# Substitutions in a nanobody against a bacterial nucleotidyl transferase domain protein

The target was a bacterial polymerase nucleotidyl transferase domain-containing protein.

Target sequence: MALSKDEVIRIANAFLETIRDKQNVRQAYLFGSFAKGTAKPYGDVDLAIVLASSDSSEESPFDESFRIFHEAQEYNSLLEVVCFRQEEFDQDGGAIVKKIKQEGIRLI

Starting nanobody, numbered sequentially along the chain: EVQLVESGGGLVQAGGSLRLSCVASGIDLGNKLMAWYRQPPGNERDWVATIGHRRTKYADSVKGRFTVSRDNAKNTLYLQMNSLEPEDTATYYCWDNIHRIWGQGTLVTVSS

This is the structural model for those sequences.
């Protein structure tokens, strides 16, 4: 059975609630086929998460992304998370960031 | 243009070893989150291993047998596969988390 956009948003929001306080989430977007309305059955739920920046981070942003990616997969295997730090997301140059800003559904 | 190209697949007997390579072009791999997946014949694509900056994680079915690594000077991701079993037969794909791209895949066949 194909997921509706509303069901996908509910799944994404439920996951975000599990991490929001621990991970300094500033913004979150649903993007990809569900955001565009071109979803196929059993398609992945593409979720972009924008995290607060840290100059003195003890954890690499890539290992932070690693942890959140796997937390999402364990929560619901359909979730495909990509993370950005705030300054990375604010830059206008990456094709993926532009696509998220243009086509994404803002959840946070 | 961003591309990922896998290689190193082939036919190997059970108990054997292979090392897969995934060469990236159009991006620097750096310390980015990358993963290996595999698709057994007639089945869905399964997660195999993930590598971040200093962390790795493996599917239970491959722990202790497979090792993911990268060589940034060659812009290449590796999957070392040891003690191969027939159940490891699959097309193996590398995956770039940020760009949401897959390679074309490399076939590994493990004969009993």

The structures and binding effects described here, however plausible, were computed and not measured.

## Mutant 1: R55G and N97D

The predicted binding outlook for R55G with N97D was strongly negative. In the starting design, our first incumbent, CDR2 residue R55 lay against target D63 and F66, while N97 in CDR3 hydrogen-bonded to the backbone of target V81. The mutant could not be placed reliably. Glycine gave up side-chain packing and aspartate brought a negative charge near target E80, so either could have been responsible.

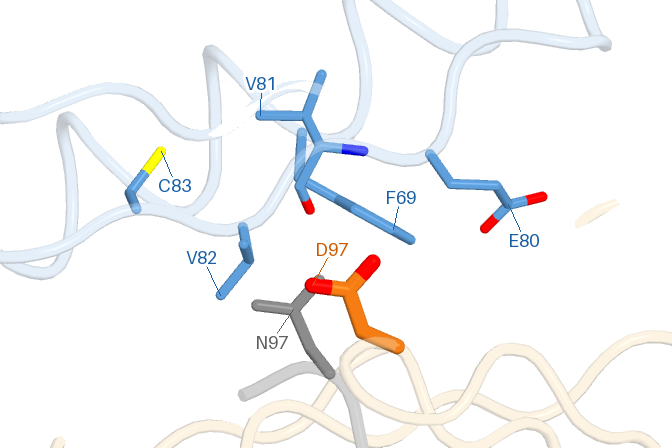
N97D near target E80, V81 and V82, with the old side chain gray, the new one orange and target residues blue. Here and below, any dashes link polar atoms that lie close in one sampled model; the text goes by what most predictions agree on, which may be fewer bonds.

## Mutant 2: K57Y and I98V

In silico, the affinity of the K57Y/I98V mutant fell far below the incumbent's. K57 in CDR2 had rested on target F66 and H70 and formed a salt bridge with E74, and I98 in CDR3 had contacted target V82. No convincing complex emerged. Tyrosine cannot form that salt bridge, which may have mattered, though I98V was also present.

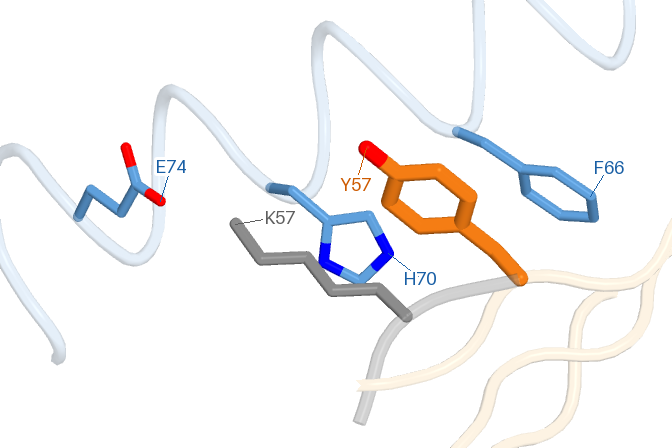
K57Y beside target F66, H70 and E74.

## Mutant 3: T56W and I98V

The T56W/I98V mutant looked like neither a better nor a worse binder in the model, and the incumbent stayed. Tryptophan at CDR2 position 56 only grazed target F66, as threonine had, and V98 merely brushed target V82, F84 and I96. Since I98V was tolerated here, K57Y became the likelier cause of the previous decline.

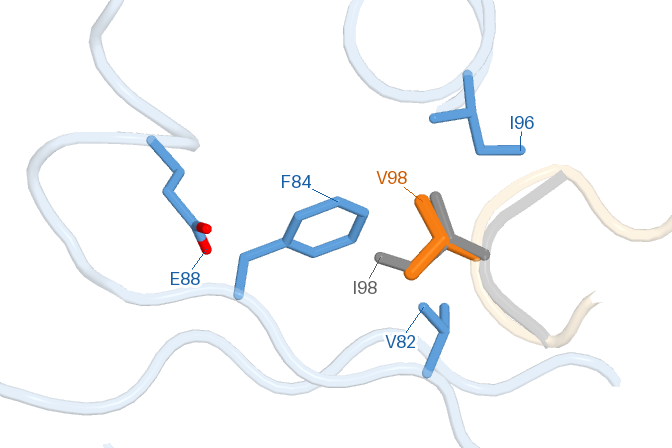
I98V among target V82, F84, E88 and I96.

## Mutant 4: L33T and R55H

Carrying L33T and R55H, the binder was predicted to interact far more weakly than the incumbent, with no dependable pose. L33 in CDR1 had packed against S65, F66 and F69 on a target helix. A small, polar threonine probably covered those aromatic rings poorly, but histidine may also have disturbed the packing of position 55 on target D63 and F66.

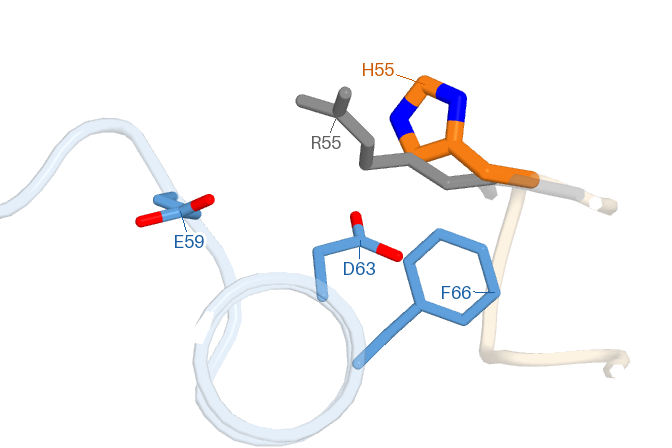
R55H beside target E59, D63 and F66.

## Mutant 5: I98L and H99N

The binder bearing I98L and H99N outperformed the incumbent in the prediction and replaced it. Where I98 had contacted target V82, leucine settled against F84 on the same strand. Its neighbor in CDR3, position 99, made no consistent contact before or after. Leucine branches farther from the backbone and plausibly reached the ring better, although an indirect effect of H99N remained possible. Binder L33 lost its contact with target F69, and R55 its backbone hydrogen bond to target D63.

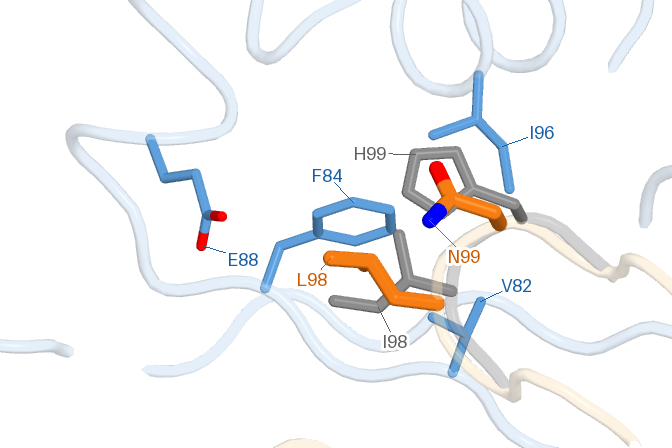
I98L and H99N, with target V82, F84, E88 and I96.

## Mutant 6: R55G and L98I

For R55G with L98I, the computed binding outlook was very poor. In the incumbent, R55 packed on target D63 and F66 and paired with E59, though it also sat near the like-charged R67. Glycine offered none of those side-chain contacts, and the complex was no longer well defined. Isoleucine at 98 had supported a pose in the starting design, so suspicion fell mainly on glycine.

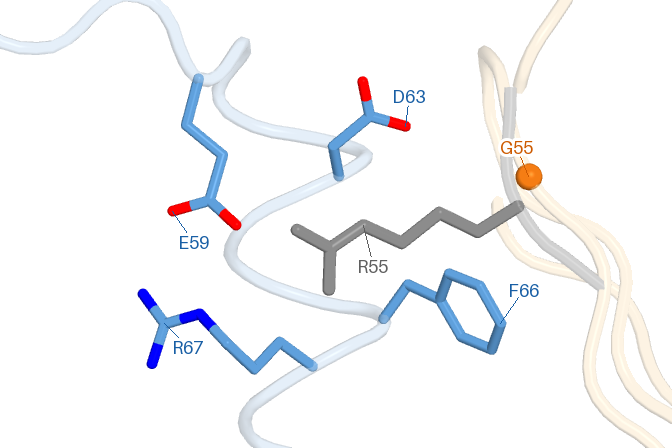
R55G near target E59, D63, F66 and R67.

## Mutant 7: K32T and R55F

In silico, K32T with R55F lowered affinity relative to the incumbent. F55 kept the packing on target D63 and F66 and ended the charge conflict with R67, but gave up the E59 salt bridge. In CDR1, T32 only skimmed target F62, where the longer lysine had packed. Either loss could have accounted for the decline.

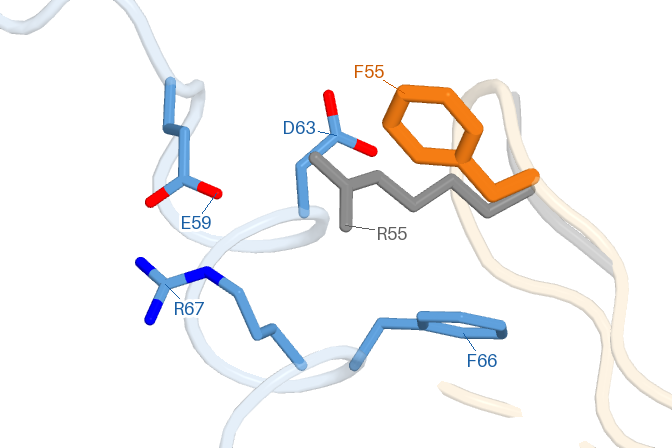
R55F against target D63 and F66, with E59 and R67 nearby.

## Mutant 8: N31D and K57R

The N31D/K57R mutant looked like a worse binder than the incumbent in the calculation, and its placement was uncertain. N31 in CDR1 had packed on target F62, and K57 had paired with target E74. Arginine preserved that positive charge, whereas aspartate put a charge on a short side chain next to an aromatic ring. Both changes were modest, and the contacts did not settle which hurt.

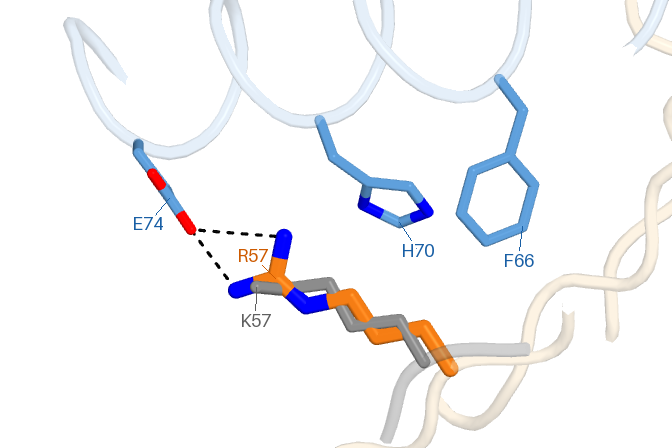
K57R beside target F66, H70 and E74.

## Mutant 9: T50N and W95R

With T50N and W95R, the modelled interaction was much weaker than the incumbent's, and no trustworthy pose remained. T50 in CDR2 had fitted against target F66 and H70, hydrogen-bonding to the histidine, while W95 in CDR3 had packed on target F69 and E80. Both replacements were more polar, which probably suited this aromatic surface badly.

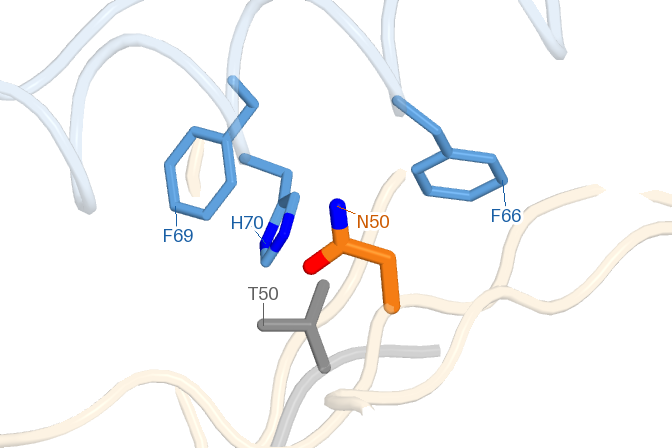
T50N near target F66, F69 and H70.

## Mutant 10: G52H and R100P

The binder bearing G52H and R100P was predicted to underperform the incumbent badly. R100 in CDR3 had packed on target F31 and I96, formed salt bridges with D46 and E80, and hydrogen-bonded to the E80 backbone. Proline could supply little of that and would constrain the loop, while histidine may have crowded CDR2 where G52 skirted target D63 and F66. The mutant had no credible pose to distinguish these possibilities.

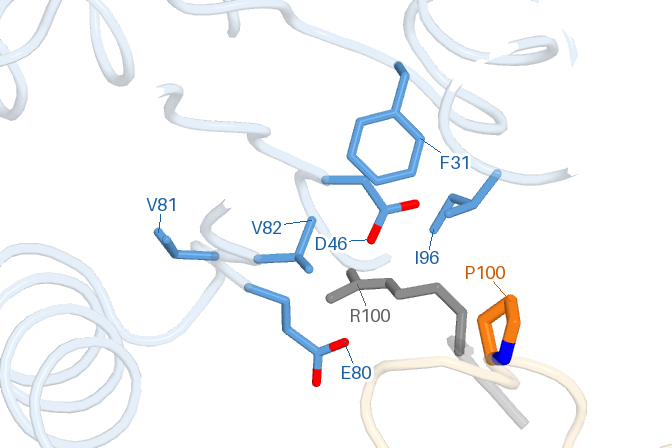
R100P laid onto the incumbent's pose, near target F31, D46, E80 and I96.

## Mutant 11: I51P and R100K

The predicted outlook for I51P with R100K was negative. K100 kept both salt bridges and added packing on target V82, but lacked arginine's hydrogen bond to the E80 backbone. P51 in CDR2, like isoleucine, made only glancing contact. Around it, target F62 exchanged binder N31 and K32 for L33 and H53, and H53 lost its hydrogen bond to target S60. Proline may have reshaped the loop, though its effect was not isolated.

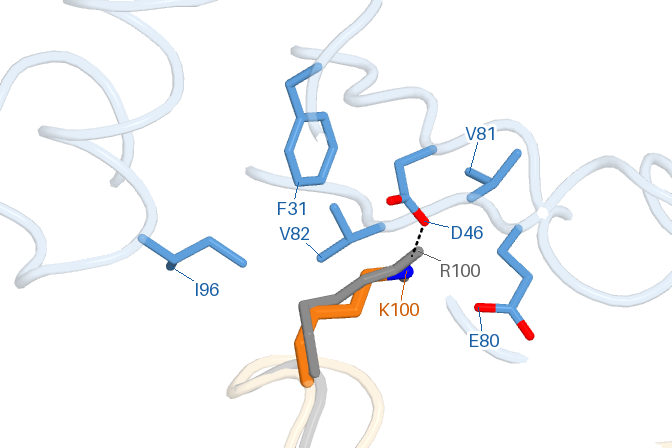
R100K among target F31, D46, E80, V82 and I96.

## Mutant 12: T50Y and I51F

In silico, affinity dropped steeply with T50Y and I51F, and the binder could not be positioned with confidence. I51 had been marginal to the interface, but T50 had sat directly against target F66 and H70. A tyrosine ring there was probably too large, and phenylalanine next door may have added strain.

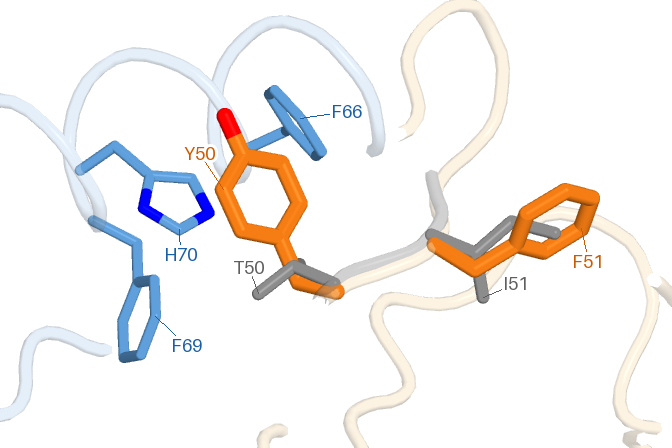
T50Y and I51F laid onto the incumbent's pose, by target F66, F69 and H70.

## Mutant 13: R55L and K57R

The R55L/K57R mutant looked like a better binder in the model and became the incumbent. L55 packed on target D63, F66 and R67 and regained the backbone hydrogen bond to D63. Removing the repulsion with R67 while keeping an aliphatic contact plausibly outweighed the lost E59 salt bridge. R57 made the same contacts as lysine, which pointed to N31D as the likelier problem in mutant 8. Elsewhere, binder L33 recovered target F69, while H53 lost its hydrogen bond to target S60 and R100 its salt bridge with target E80.

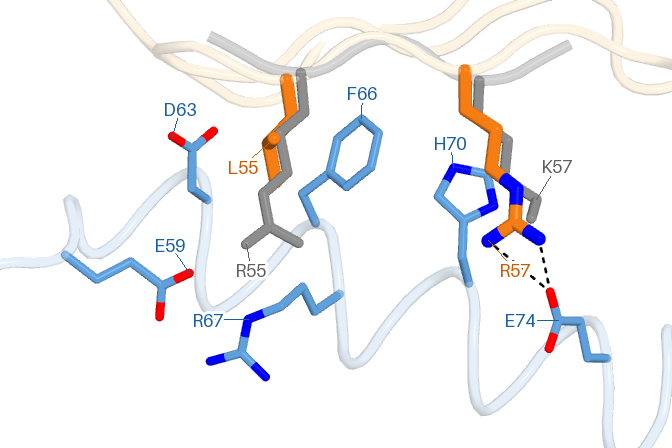
R55L and K57R along target D63, F66, R67, H70 and E74.

## Mutant 14: N31V and R57V

Carrying N31V and R57V, the binder was expected to hold the target far more weakly than the incumbent did, and it found no reliable pose. Valine at 57 was too short and uncharged to span target F66 and H70 and pair with E74. That echoed K57Y, although altered packing on target F62 at position 31 may have contributed.

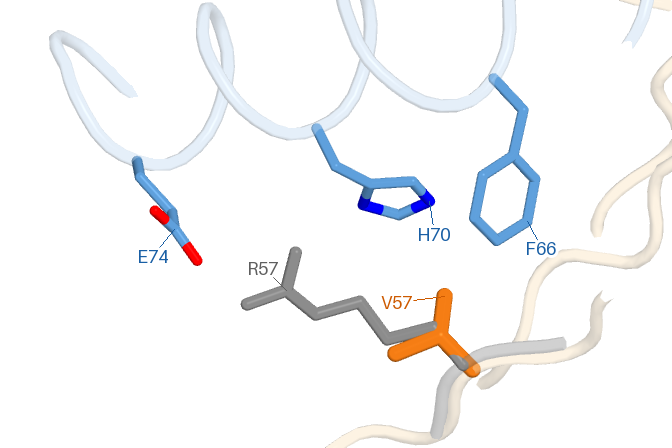
R57V beside target F66, H70 and E74.

## Mutant 15: G52A and L55P

The binder bearing G52A and L55P performed like the incumbent in the prediction and was not kept. Alanine packed on target F62, D63 and F66, where glycine had made hardly any contact. P55 still covered target D63 and F66 but lost R67 and, lacking an amide hydrogen, the backbone bond to D63. Gains and losses may have cancelled.

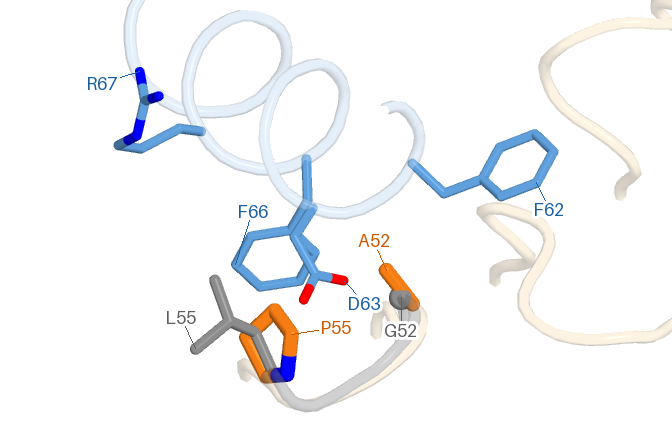
G52A and L55P with target F62, D63, F66 and R67.

## Mutant 16: L33I and L98E

The computed outlook for L33I with L98E was strongly unfavorable, with no settled pose. Glutamate replaced the leucine on target F84, putting a charge on a hydrophobic patch near target E88, a likely penalty. Isoleucine's different branching may also have spoiled the fit of position 33 against target S65, F66 and F69.

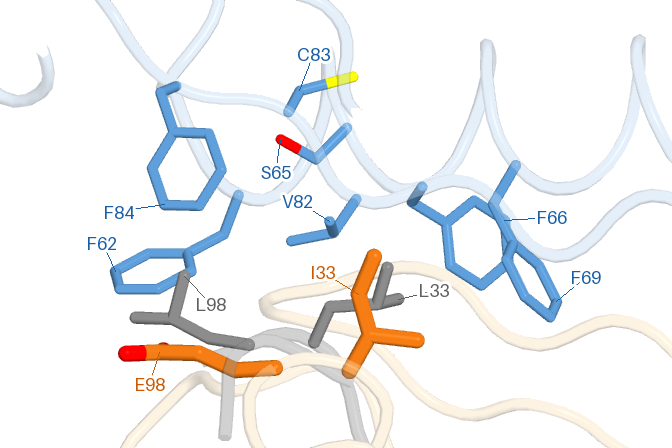
L33I and L98E, with target F66, F69, V82 and F84.

## Mutant 17: T50F and N97D

In silico, the T50F/N97D mutant's affinity declined sharply, and its pose was indeterminate. Phenylalanine added bulk at 50 and could not hydrogen-bond to target H70 as threonine had. Aspartate lacked the side-chain donor with which N97 presumably bound the backbone of target V81. Either was a plausible cause.

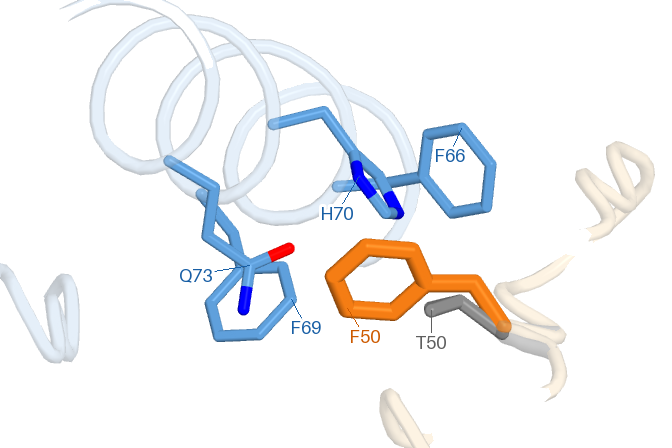
T50F laid onto the incumbent's pose, near target F66, F69, H70 and Q73.

## Mutant 18: T56Q and N97H

The T56Q/N97H mutant looked like a much worse binder in the model. Q56 stayed peripheral, while H97 kept the hydrogen bond to target V81 and added packing on F69 and V82. However, binder R100 lost its packing and backbone hydrogen bond at target E80. The larger ring may have displaced it, though the contacts hardly explained so large a drop.

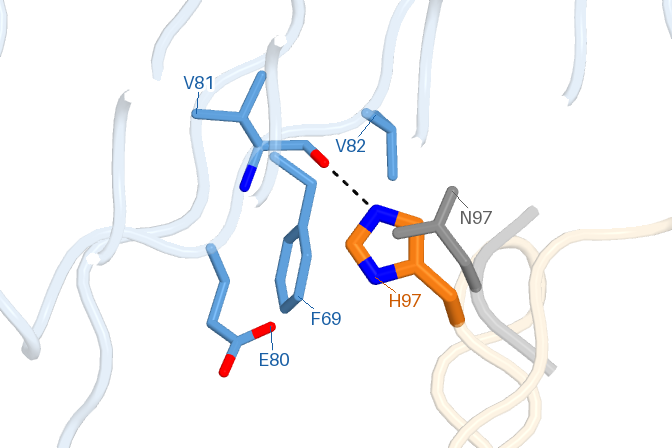
N97H among target F69, E80, V81 and V82.

## Mutant 19: N31E and R100W

With N31E and R100W, the predicted interaction was stronger than the incumbent's, and the mutant took its place. E31 packed on target F62 as asparagine had. W100 gave up the D46 salt bridge and the E80 backbone hydrogen bond but spread across target F31, D46, E80, V82 and I96. Broad cover of this partly hydrophobic site probably compensated, though neither substitution was tested alone. Framework W47 gained contact with target Q73, while L33 lost target F69 and L55 its backbone bond to target D63.

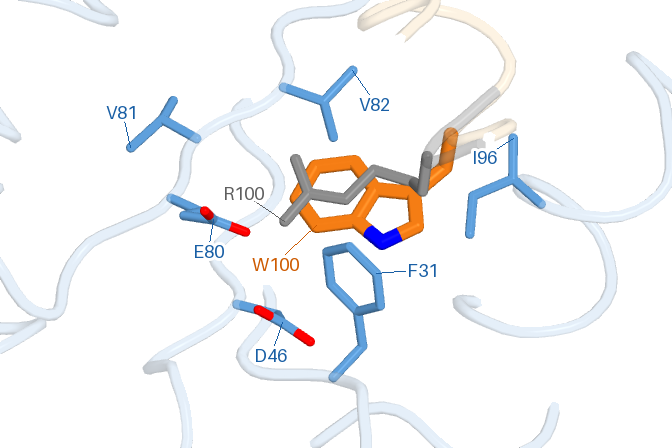
R100W among target F31, D46, E80, V82 and I96.

## The best design

Mutant 19 was the best overall, carrying N31E, R55L, K57R, I98L, H99N and R100W. It was predicted to bind far better than the starting design, although confidence in its interface was only moderate.

Final sequence: EVQLVESGGGLVQAGGSLRLSCVASGIDLGEKLMAWYRQPPGNERDWVATIGHRLTRYADSVKGRFTVSRDNAKNTLYLQMNSLEPEDTATYYCWDNLNWIWGQGTLVTVSS

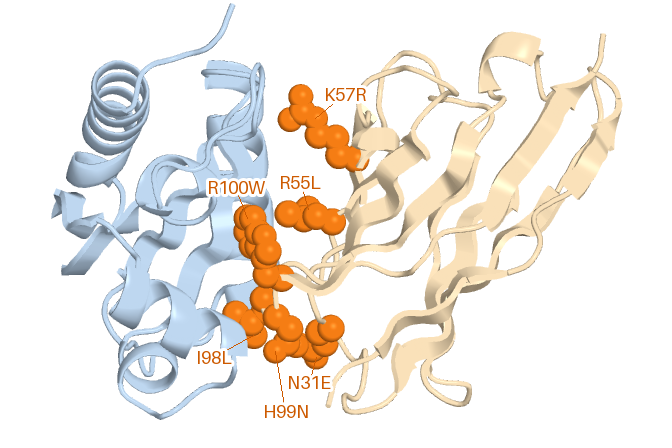
The final complex, with the target pale blue, the binder pale orange and side chains that differ from the start as orange spheres.

## What the target wanted

Along the target helix bearing F62, F66, F69 and H70, the predictions favored close packing from binder positions 31 to 33, W47 and W95, with leucine at 33. They favored a small, hydrogen-bonding threonine at 50, leucine at 55 beside target R67, and a long cation at 57 to reach target E74. The backbone of binder H53 and R54 held target D63.

On the target's strand from E80 to F84, they favored asparagine at 97 for the V81 backbone, leucine at 98 for F84, and tryptophan at 100 for the site around F31, V82 and I96. In the final model, framework Y37 hydrogen-bonded to target E80, and R45 paired with target D44 and E80.

The changes to avoid were aromatic rings at 50, glycine at 55, loss of the positive charge at 57, acids at 97 or 98, and proline at 51 or 100. Because every substitution was tested with a partner, these preferences remained inferences from paired predictions.